Target, a putative XRE-family transcriptional regulator from Cyanophyceae: MIKNNIKSLMEAQGLTRYRLWKDTKLNRETAYRLYDDPDYIPSKSVMECLWKTYRWQPAQYIFCIPEELTQQAV

Starting antibody Fv, heavy and light variable domains: VH: QVQLQQSGPGLVKPSQTLSLTCTVAGGSVSAPGYNSSWIRQPAGKGLEWIGRINHRGRTYYNPSLKSRVTISVDTSKNQFSLRLSSVTAEDTAVYYCARAWSVRGDLGTIMYVWGKGTTVTVSS VL: AIRMTQSPSSLSASVGDRVTITCQASQDISDYLNWYQQKPGKAPKLLIYVANFLATGVPSRFSGSGFGTDFTFTISSLQPEDIATYYCQQGYSTLTTFGQGTKLEIK

Predicted structure:
């Protein structure tokens, strides 16, 4: 599974979803989804926008987790 | 659904070598991106990482133990092992094996499956 | 080696309380921080990985946050089965380390 952890980067820098939206000029739904949805995988253009706005490398927020790490308790 | 089964003696004499083995069930010990770790815990104390071995056989050891530790893999038995030489009473602890995933190469290690532990007493 | 310092070392709380445990790294470890629960007489169990992701099957009352050097673990409403010692662990370097642990008791 591929995850994003943009939420953690934003919280470390004191950024709100509103501030991300305003700074990046992305549409609001995309900007809020970056924070709210760890399963959202941003497009190349969205990742380039984050780089231009905040100098975030994609490796700071995109990672892979094998499915067995997220085993359900049964 | 990976499970770890630990084996090895619970009693070791001072100056001898402690040897423990962990068998991986439901997965391969050599699967890419995974690594095999050993952790110990003296009674009433915290966790101490001993070391790990990645899928290619590269090892990383706790510097305080490095001169006495060897971790190895036997792919034919789907096992990994710990050897700790020259033991003293200070090595008395519960020893855990763990299976880990590293999110970025050999970094970002997450120990997501643990063995039940083996209590090892070094007779003094 | 990267030192991990947990606070408090122990605490006692009532069922229903909000419990907060902190973990401080001696250097920036990005979000490579995990939390483990160890119940008495049992092996540790992964609760939280990469600072704030909940392992599957872990109740939603558990959460984590942080980036860099300061990390927080929270139980929103303490339950009797949460009696355990909690450990943070950095995975940032090849030489991983654990915090000293926080023993949680129910009052």
């Amino acid at each position: 599974m591929i995850k994003n952890n943009i939420k953690s980067l934003m919280e470390a820098q004191g950024l709100t979803r509103y501030r991300l939206w305003k700074d990046t000029k992305l549409n609001r739904e995309t900007a809020y989804r970056l924070y709210d949805d760890p399963d959202y995988i941003p497009s190349k253009s969205v990742m380039e926008c984050l780089w231009k706005t905040y100098r975030w490398q994609p490796a700071q927020y995109i990672f892979c987790i094998p499915e067995e790490l997220t085993q359900q308790a049964v | 659904q990976v499970q770890l089964q630990q084996s090895g003696p619970g009693l070791v004499k001072p100056s001898q070598t402690l040897s423990l083995t962990c068998t991986v069930a439901g997965g391969s010990v050599s699967a890419p991106g995974y690594n095999s770790s050993w952790i110990r815990q003296p009674a009433g104390k915290g966790l101490e990482w001993i070391g790990r071995i990645n899928h290619r056989g590269r090892t990383y050891y706790n510097p305080s133990l490095k001169s006495r530790v060897t971790i190895s893999v036997d792919t034919s038995k789907n096992q990994f092992s710990l050897r700790l030489s020259s033991v003293t009473a200070e090595d008395t602890a519960v020893y855990y094996c763990a299976r880990a995933w590293s999110v970025r190469g050999d970094l970002g290690t997450i120990m997501y499956v643990w063995g039940k532990g083996t209590t090892v007493t070094v007779s003094s | 080696a990267i030192r991990m310092t947990q606070s408090p070392s122990s605490l006692s709380a009532s069922v229903g309380d909000r419990v907060t445990i902190t973990c401080q790294a001696s250097q920036d470890i990005s979000d490579y921080l995990n939390w483990y629960q160890q119940k008495p007489g049992k092996a540790p169990k992964l609760l939280i990985y990469v600072a704030n992701f909940l392992a599957t099957g872990v109740p939603s009352r558990f959460s984590g946050s942080g980036f860099g050097t300061d990390f927080t673990f929270t139980i929103s409403s303490l339950q009797p089965e949460d009696i355990a010692t909690y450990y943070c662990q950095q995975g940032y370097s090849t030489l991983t380390t654990f915090g000293q642990g926080t023993k949680l008791e129910i009052k």

The site joins the target's N-terminal strand and helix, from K3 to A12, to its C-terminal stretch from A59 to Q71, with P38 alongside. Residues marked heavy or light belong to the antibody and are numbered sequentially along each chain; all others belong to the target. The structures and the effects of the changes all come from computation, and none has been measured.

At the start, CDR-H3 follows the C-terminal stretch. Heavy R104 and heavy W101 hydrogen-bond to the backbone of A59 and C64 respectively, heavy V103 rests on F63, and heavy I110 on L69. Heavy Y34 and heavy Y112 both hydrogen-bond to E68. On the other side, light D31 and light N52 hydrogen-bond to N5, light V50 and light F53 meet F63, light Y49 lies against I65, light T56 reaches T70 and Q71, and light F67 covers S8, L9 and A12. Each variant is compared with the template, the best design up to that point.

Heavy V103E lowers predicted affinity. The valine in CDR-H3 sits against the ring of F63, and with glutamate there the complex cannot be modelled reliably, so there are no new contacts to inspect. A likely cause is the cost of bringing a carboxylate out of water onto a nonpolar surface.

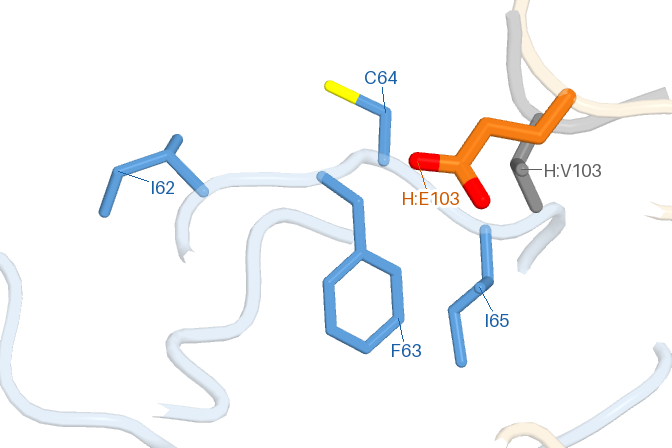
Heavy V103E beside I62, F63, C64 and I65, with the old side chain in gray, the new one in orange and target residues in blue. The close-ups each come from a single predicted structure, whose polar contacts are dashed; the description keeps to bonds found in a majority of the models.

Light I29V leaves predicted affinity essentially unchanged. Neither side chain at this CDR-L1 position has a lasting contact with the target, so trimming one carbon has little to act on. The template stays.

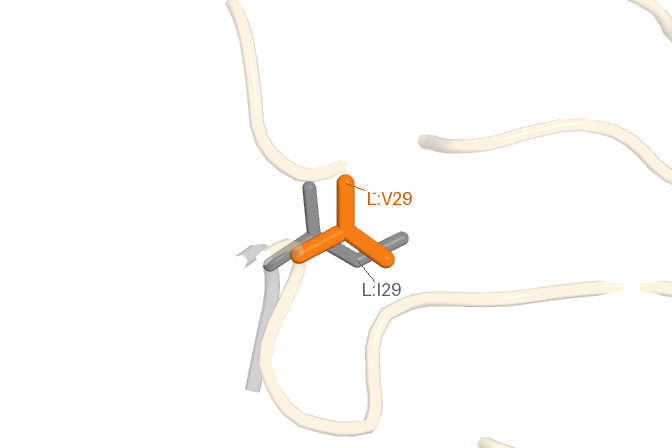
Light I29V, with no target residue near enough to draw.

With light D31M, computed binding goes up. The aspartate, also in CDR-L1, hydrogen-bonds to N5; methionine gives that up and lies against Q60 and F63. Heavy W101 also picks up I65, and light F67 trades A12 for Q60. A flexible, nonpolar chain beside F63 appears to be worth more than the polar contact it replaces. This variant becomes the template.

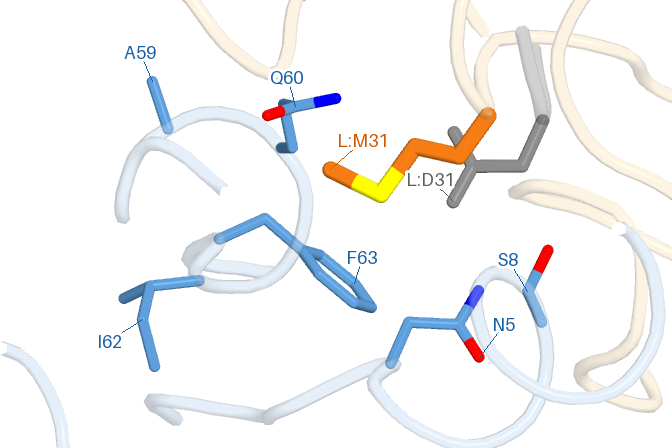
Light D31M among N5, S8, A59, Q60, I62 and F63.

Light F53D gives a predicted loss. This CDR-L2 phenylalanine spans K3, N5, P38 and F63, and the aspartate variant has no dependable binding mode. One might expect an acid to pair with K3, but losing the nonpolar cover over P38 and F63 probably outweighs any such attraction. The phenylalanine is retained.

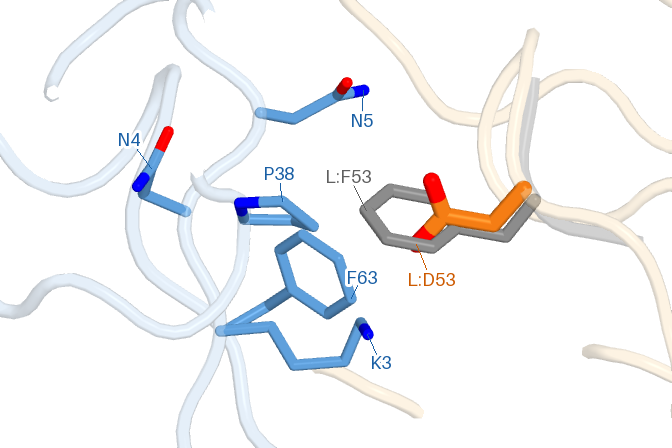
Light F53D with K3, N4, N5, P38 and F63.

For light Y49I, predicted affinity is about level with the template. The framework tyrosine lies on I65, whereas isoleucine touches L69 and T70. Heavy W101 gains L69, and the backbone of light L54 forms hydrogen bonds with T70 and Q71. Against that, heavy Y34 slips off E68, light M31 off Q60 and light F67 off S8. The gains and losses seem to cancel, and the change is not kept.

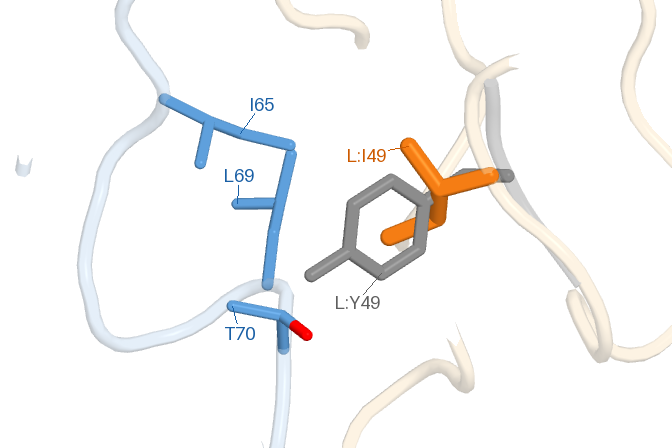
Light Y49I next to I65, L69 and T70.

Heavy Y112G + light F53R sharply decreases predicted affinity. Glycine removes the CDR-H3 ring that lies over E68 and L69 and hydrogen-bonds to E68, while arginine puts a positive charge near K3 and the nonpolar P38 and F63. No credible complex emerges. Either change could do harm, and their shares cannot be separated.

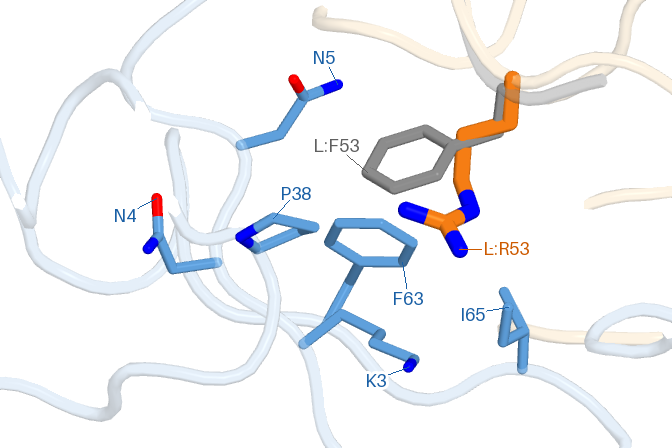
Light F53R, one of the paired changes, with K3, N4, N5, P38, F63 and I65.

Heavy Y34N + light Y49D brings a large predicted loss. In the template, heavy Y34 of CDR-H1 leans on P66 and E68, and light Y49 on I65; the variant's placement on the target is uncertain. Both replacements are short and polar, so they plausibly strip nonpolar contact from this stretch, though neither can be blamed individually.

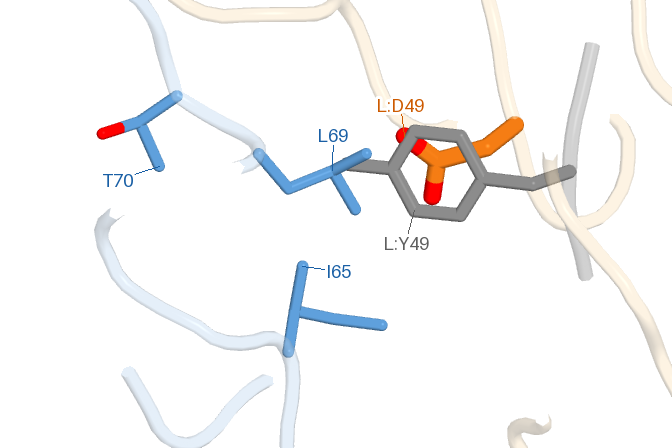
Light Y49D, one of the paired changes, near I65, L69 and T70.

Predicted affinity is lower with light M31F. Methionine touches Q60 and F63, while the ring touches N5, Q60 and Y61 and no longer meets F63. Being nonpolar is apparently not enough here: methionine may bend toward F63 in a way that neither a rigid ring nor the short aspartate can. It stays in the template.

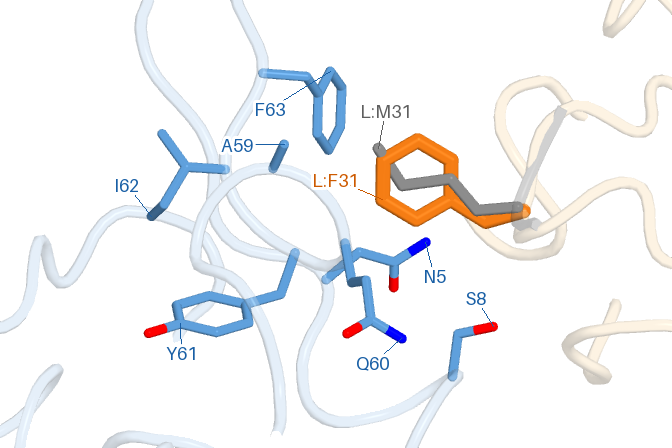
Light M31F among N5, S8, A59, Q60, Y61, I62 and F63.

Heavy V103A increases predicted affinity. Valine presses on F63, but alanine only grazes F63 and C64, and light F67 also loses its contact with S8. These contacts do not account for the gain. Taken with the glutamate result, it may mean that space is tight and a small, uncharged side chain lets CDR-H3 settle more easily. The alanine is carried forward.

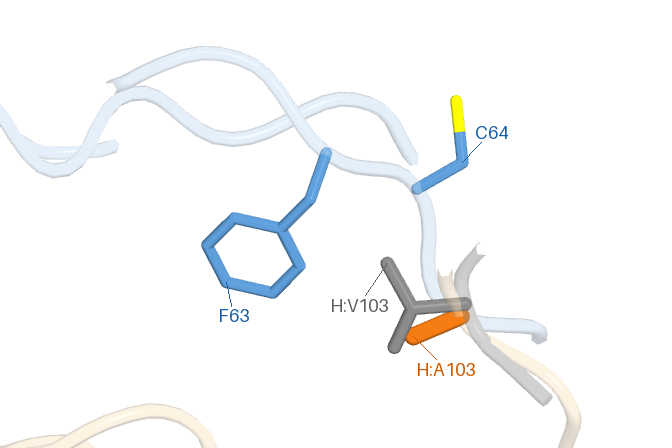
Heavy V103A beside F63 and C64.

Light V50L + light F53L yields a predicted gain. Leucine at light 50 keeps both the backbone hydrogen bond to N5 and the contact with F63. Leucine at light 53 stays on N5 and P38 but lets go of K3 and F63. Meanwhile heavy R104 settles against A59 and gains hydrogen bonds to the backbone of A59 and I62, although heavy Y34 loses its packing on E68, heavy W101 on I65 and light M31 on Q60.

Redistributing bulk within CDR-L2 may let the whole Fv seat better, but neither leucine is tested alone. Light 53 evidently need not be aromatic, which suggests that the trouble with aspartate lies in its charge or short reach. Both changes enter the template.

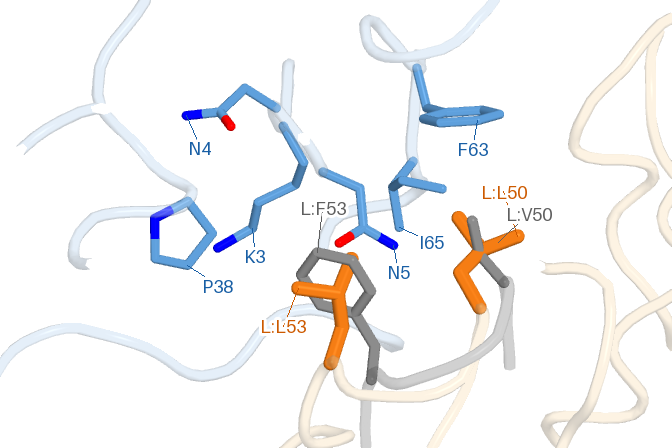
Light V50L and light F53L with K3, N4, N5, P38, F63 and I65.

Heavy S30I makes no real difference to computed binding. This CDR-H1 position stays clear of the target as either residue. Elsewhere, heavy Y34 regains E68, and light T56 packs against T70 while losing hydrogen bonds to the backbone of E68 and L69. The template is unchanged.

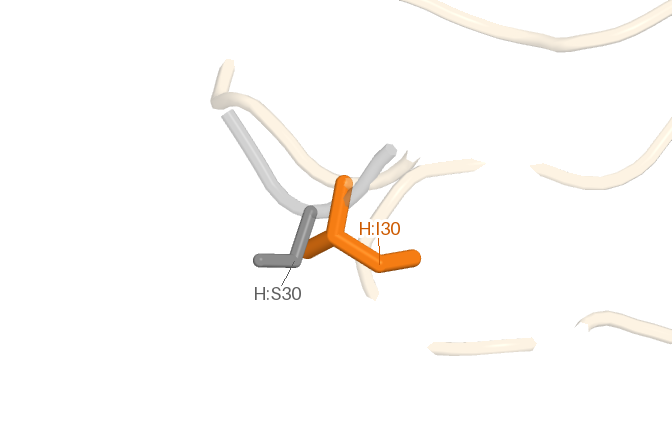
Heavy S30I, with no target residue close enough to show.

With heavy S28P + light A51S, predicted affinity holds steady. Heavy 28 in CDR-H1 makes no persistent contact before or after, and light 51 in CDR-L2 only brushes S8 either way. The added hydroxyl finds no hydrogen-bonding partner on the target, and neither change is adopted.

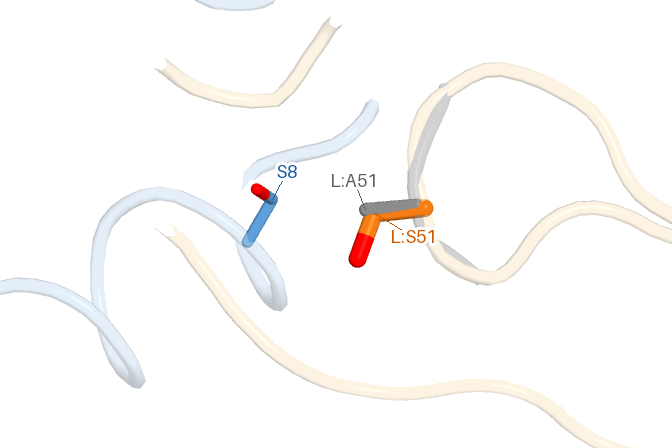
Light A51S, one of the paired changes, beside S8.

Light T96I is neutral for predicted affinity. Neither threonine nor isoleucine at this CDR-L3 position engages the target. Heavy A103 sits more firmly on F63, to no evident benefit, and the threonine remains.

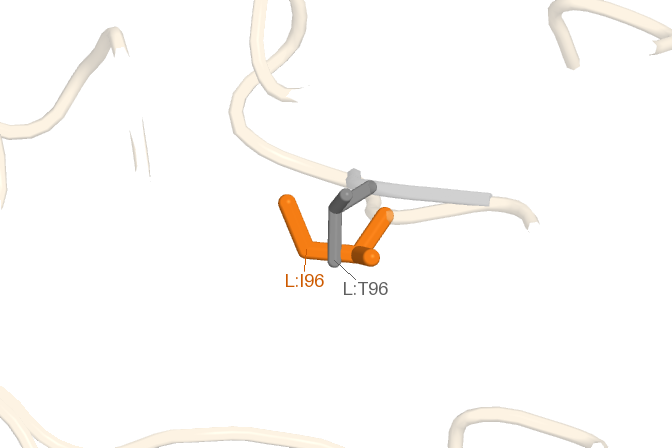
Light T96I, with no target residue within drawing range.

Computed binding goes down steeply with light Y49R + light T56I. In the template, light Y49 covers I65 and L69, and light T56 of CDR-L2 hydrogen-bonds to the backbone of E68, L69 and T70. The variant gives no trustworthy arrangement of the partners. Arginine would bring charge onto a nonpolar patch and isoleucine lacks the threonine hydroxyl, so either or both could be responsible.

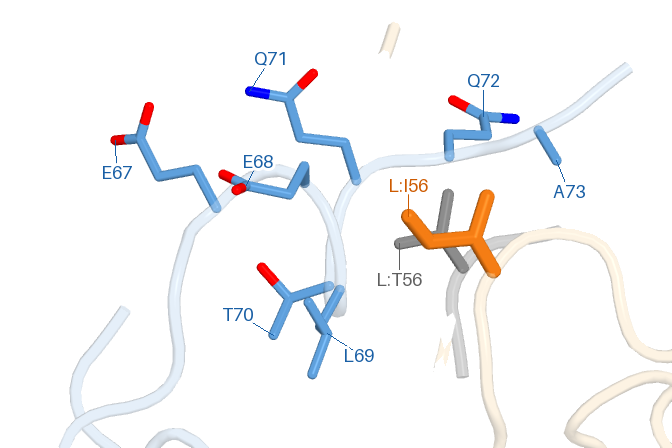
Light T56I, one of the paired changes, along target residues E67 to A73.

Heavy G105P + light I29V leaves computed binding much as it was. Neither position holds a contact with the target in either form, even though heavy 105 directly follows heavy R104 in CDR-H3. Heavy A103 again moves onto F63, and the pair is not kept.

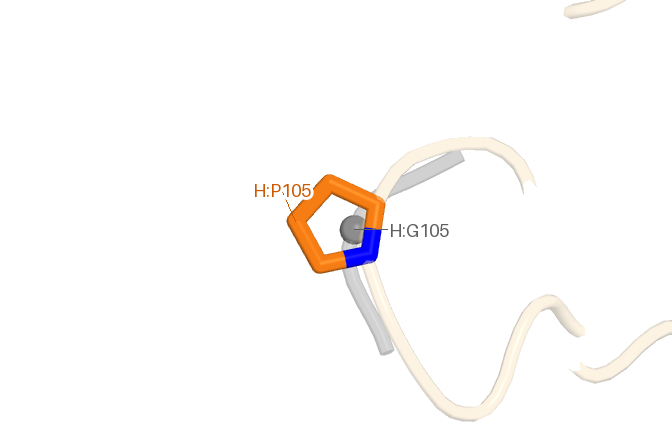
Heavy G105P, one of the paired changes, with no target residue near enough to draw.

The best design overall carries heavy V103A and light D31M + V50L + F53L. Its predicted affinity is much higher than that of the starting antibody, and its interface is modelled with confidence.

Final design: VH: QVQLQQSGPGLVKPSQTLSLTCTVAGGSVSAPGYNSSWIRQPAGKGLEWIGRINHRGRTYYNPSLKSRVTISVDTSKNQFSLRLSSVTAEDTAVYYCARAWSARGDLGTIMYVWGKGTTVTVSS VL: AIRMTQSPSSLSASVGDRVTITCQASQDISMYLNWYQQKPGKAPKLLIYLANLLATGVPSRFSGSGFGTDFTFTISSLQPEDIATYYCQQGYSTLTTFGQGTKLEIK

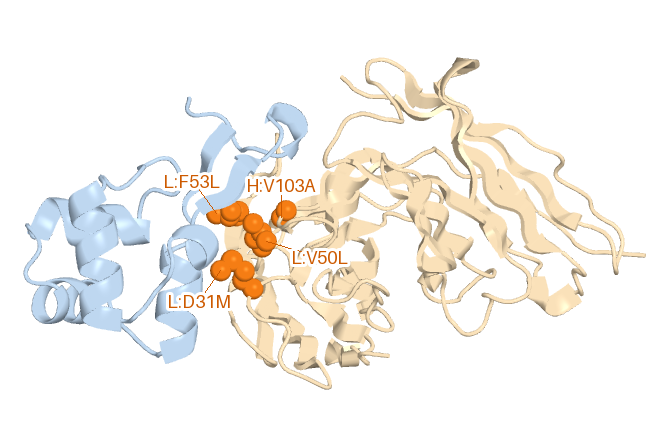
The final complex, with the target in pale blue, the antibody in pale orange and the side chains that differ from the start as orange spheres.

The predictions favor a binder that surrounds F63 and its neighbours with nonpolar side chains of well-matched size. Light 31 does best as methionine, which in the final model reaches N5, S8, L9 and F63. Heavy 103 prefers alanine, and leucines at light 50 and 53 work as a pair over F63, N5 and P38. Along I65, P66 and L69, the model keeps heavy Y34, W101, I110 and Y112 together with light Y49, where isoleucine is also tolerated. Light F67 covers the N-terminal helix.

The polar anchors mostly address the target's backbone: heavy R104 at A59 and I62, heavy W101 at C64, and light T56 from E68 to T70. Light N52 and the backbone of light L50 hold N5. These are worth preserving, though none is tested by a change of its own.

The predictions argue against an acid at heavy 103 or light 53, and against phenylalanine in place of methionine at light 31. The largest predicted losses come from paired changes that put charge at light 49 or 53 while also removing heavy Y34, heavy Y112 or light T56. Changes at positions that do not reach the target offer no predicted benefit.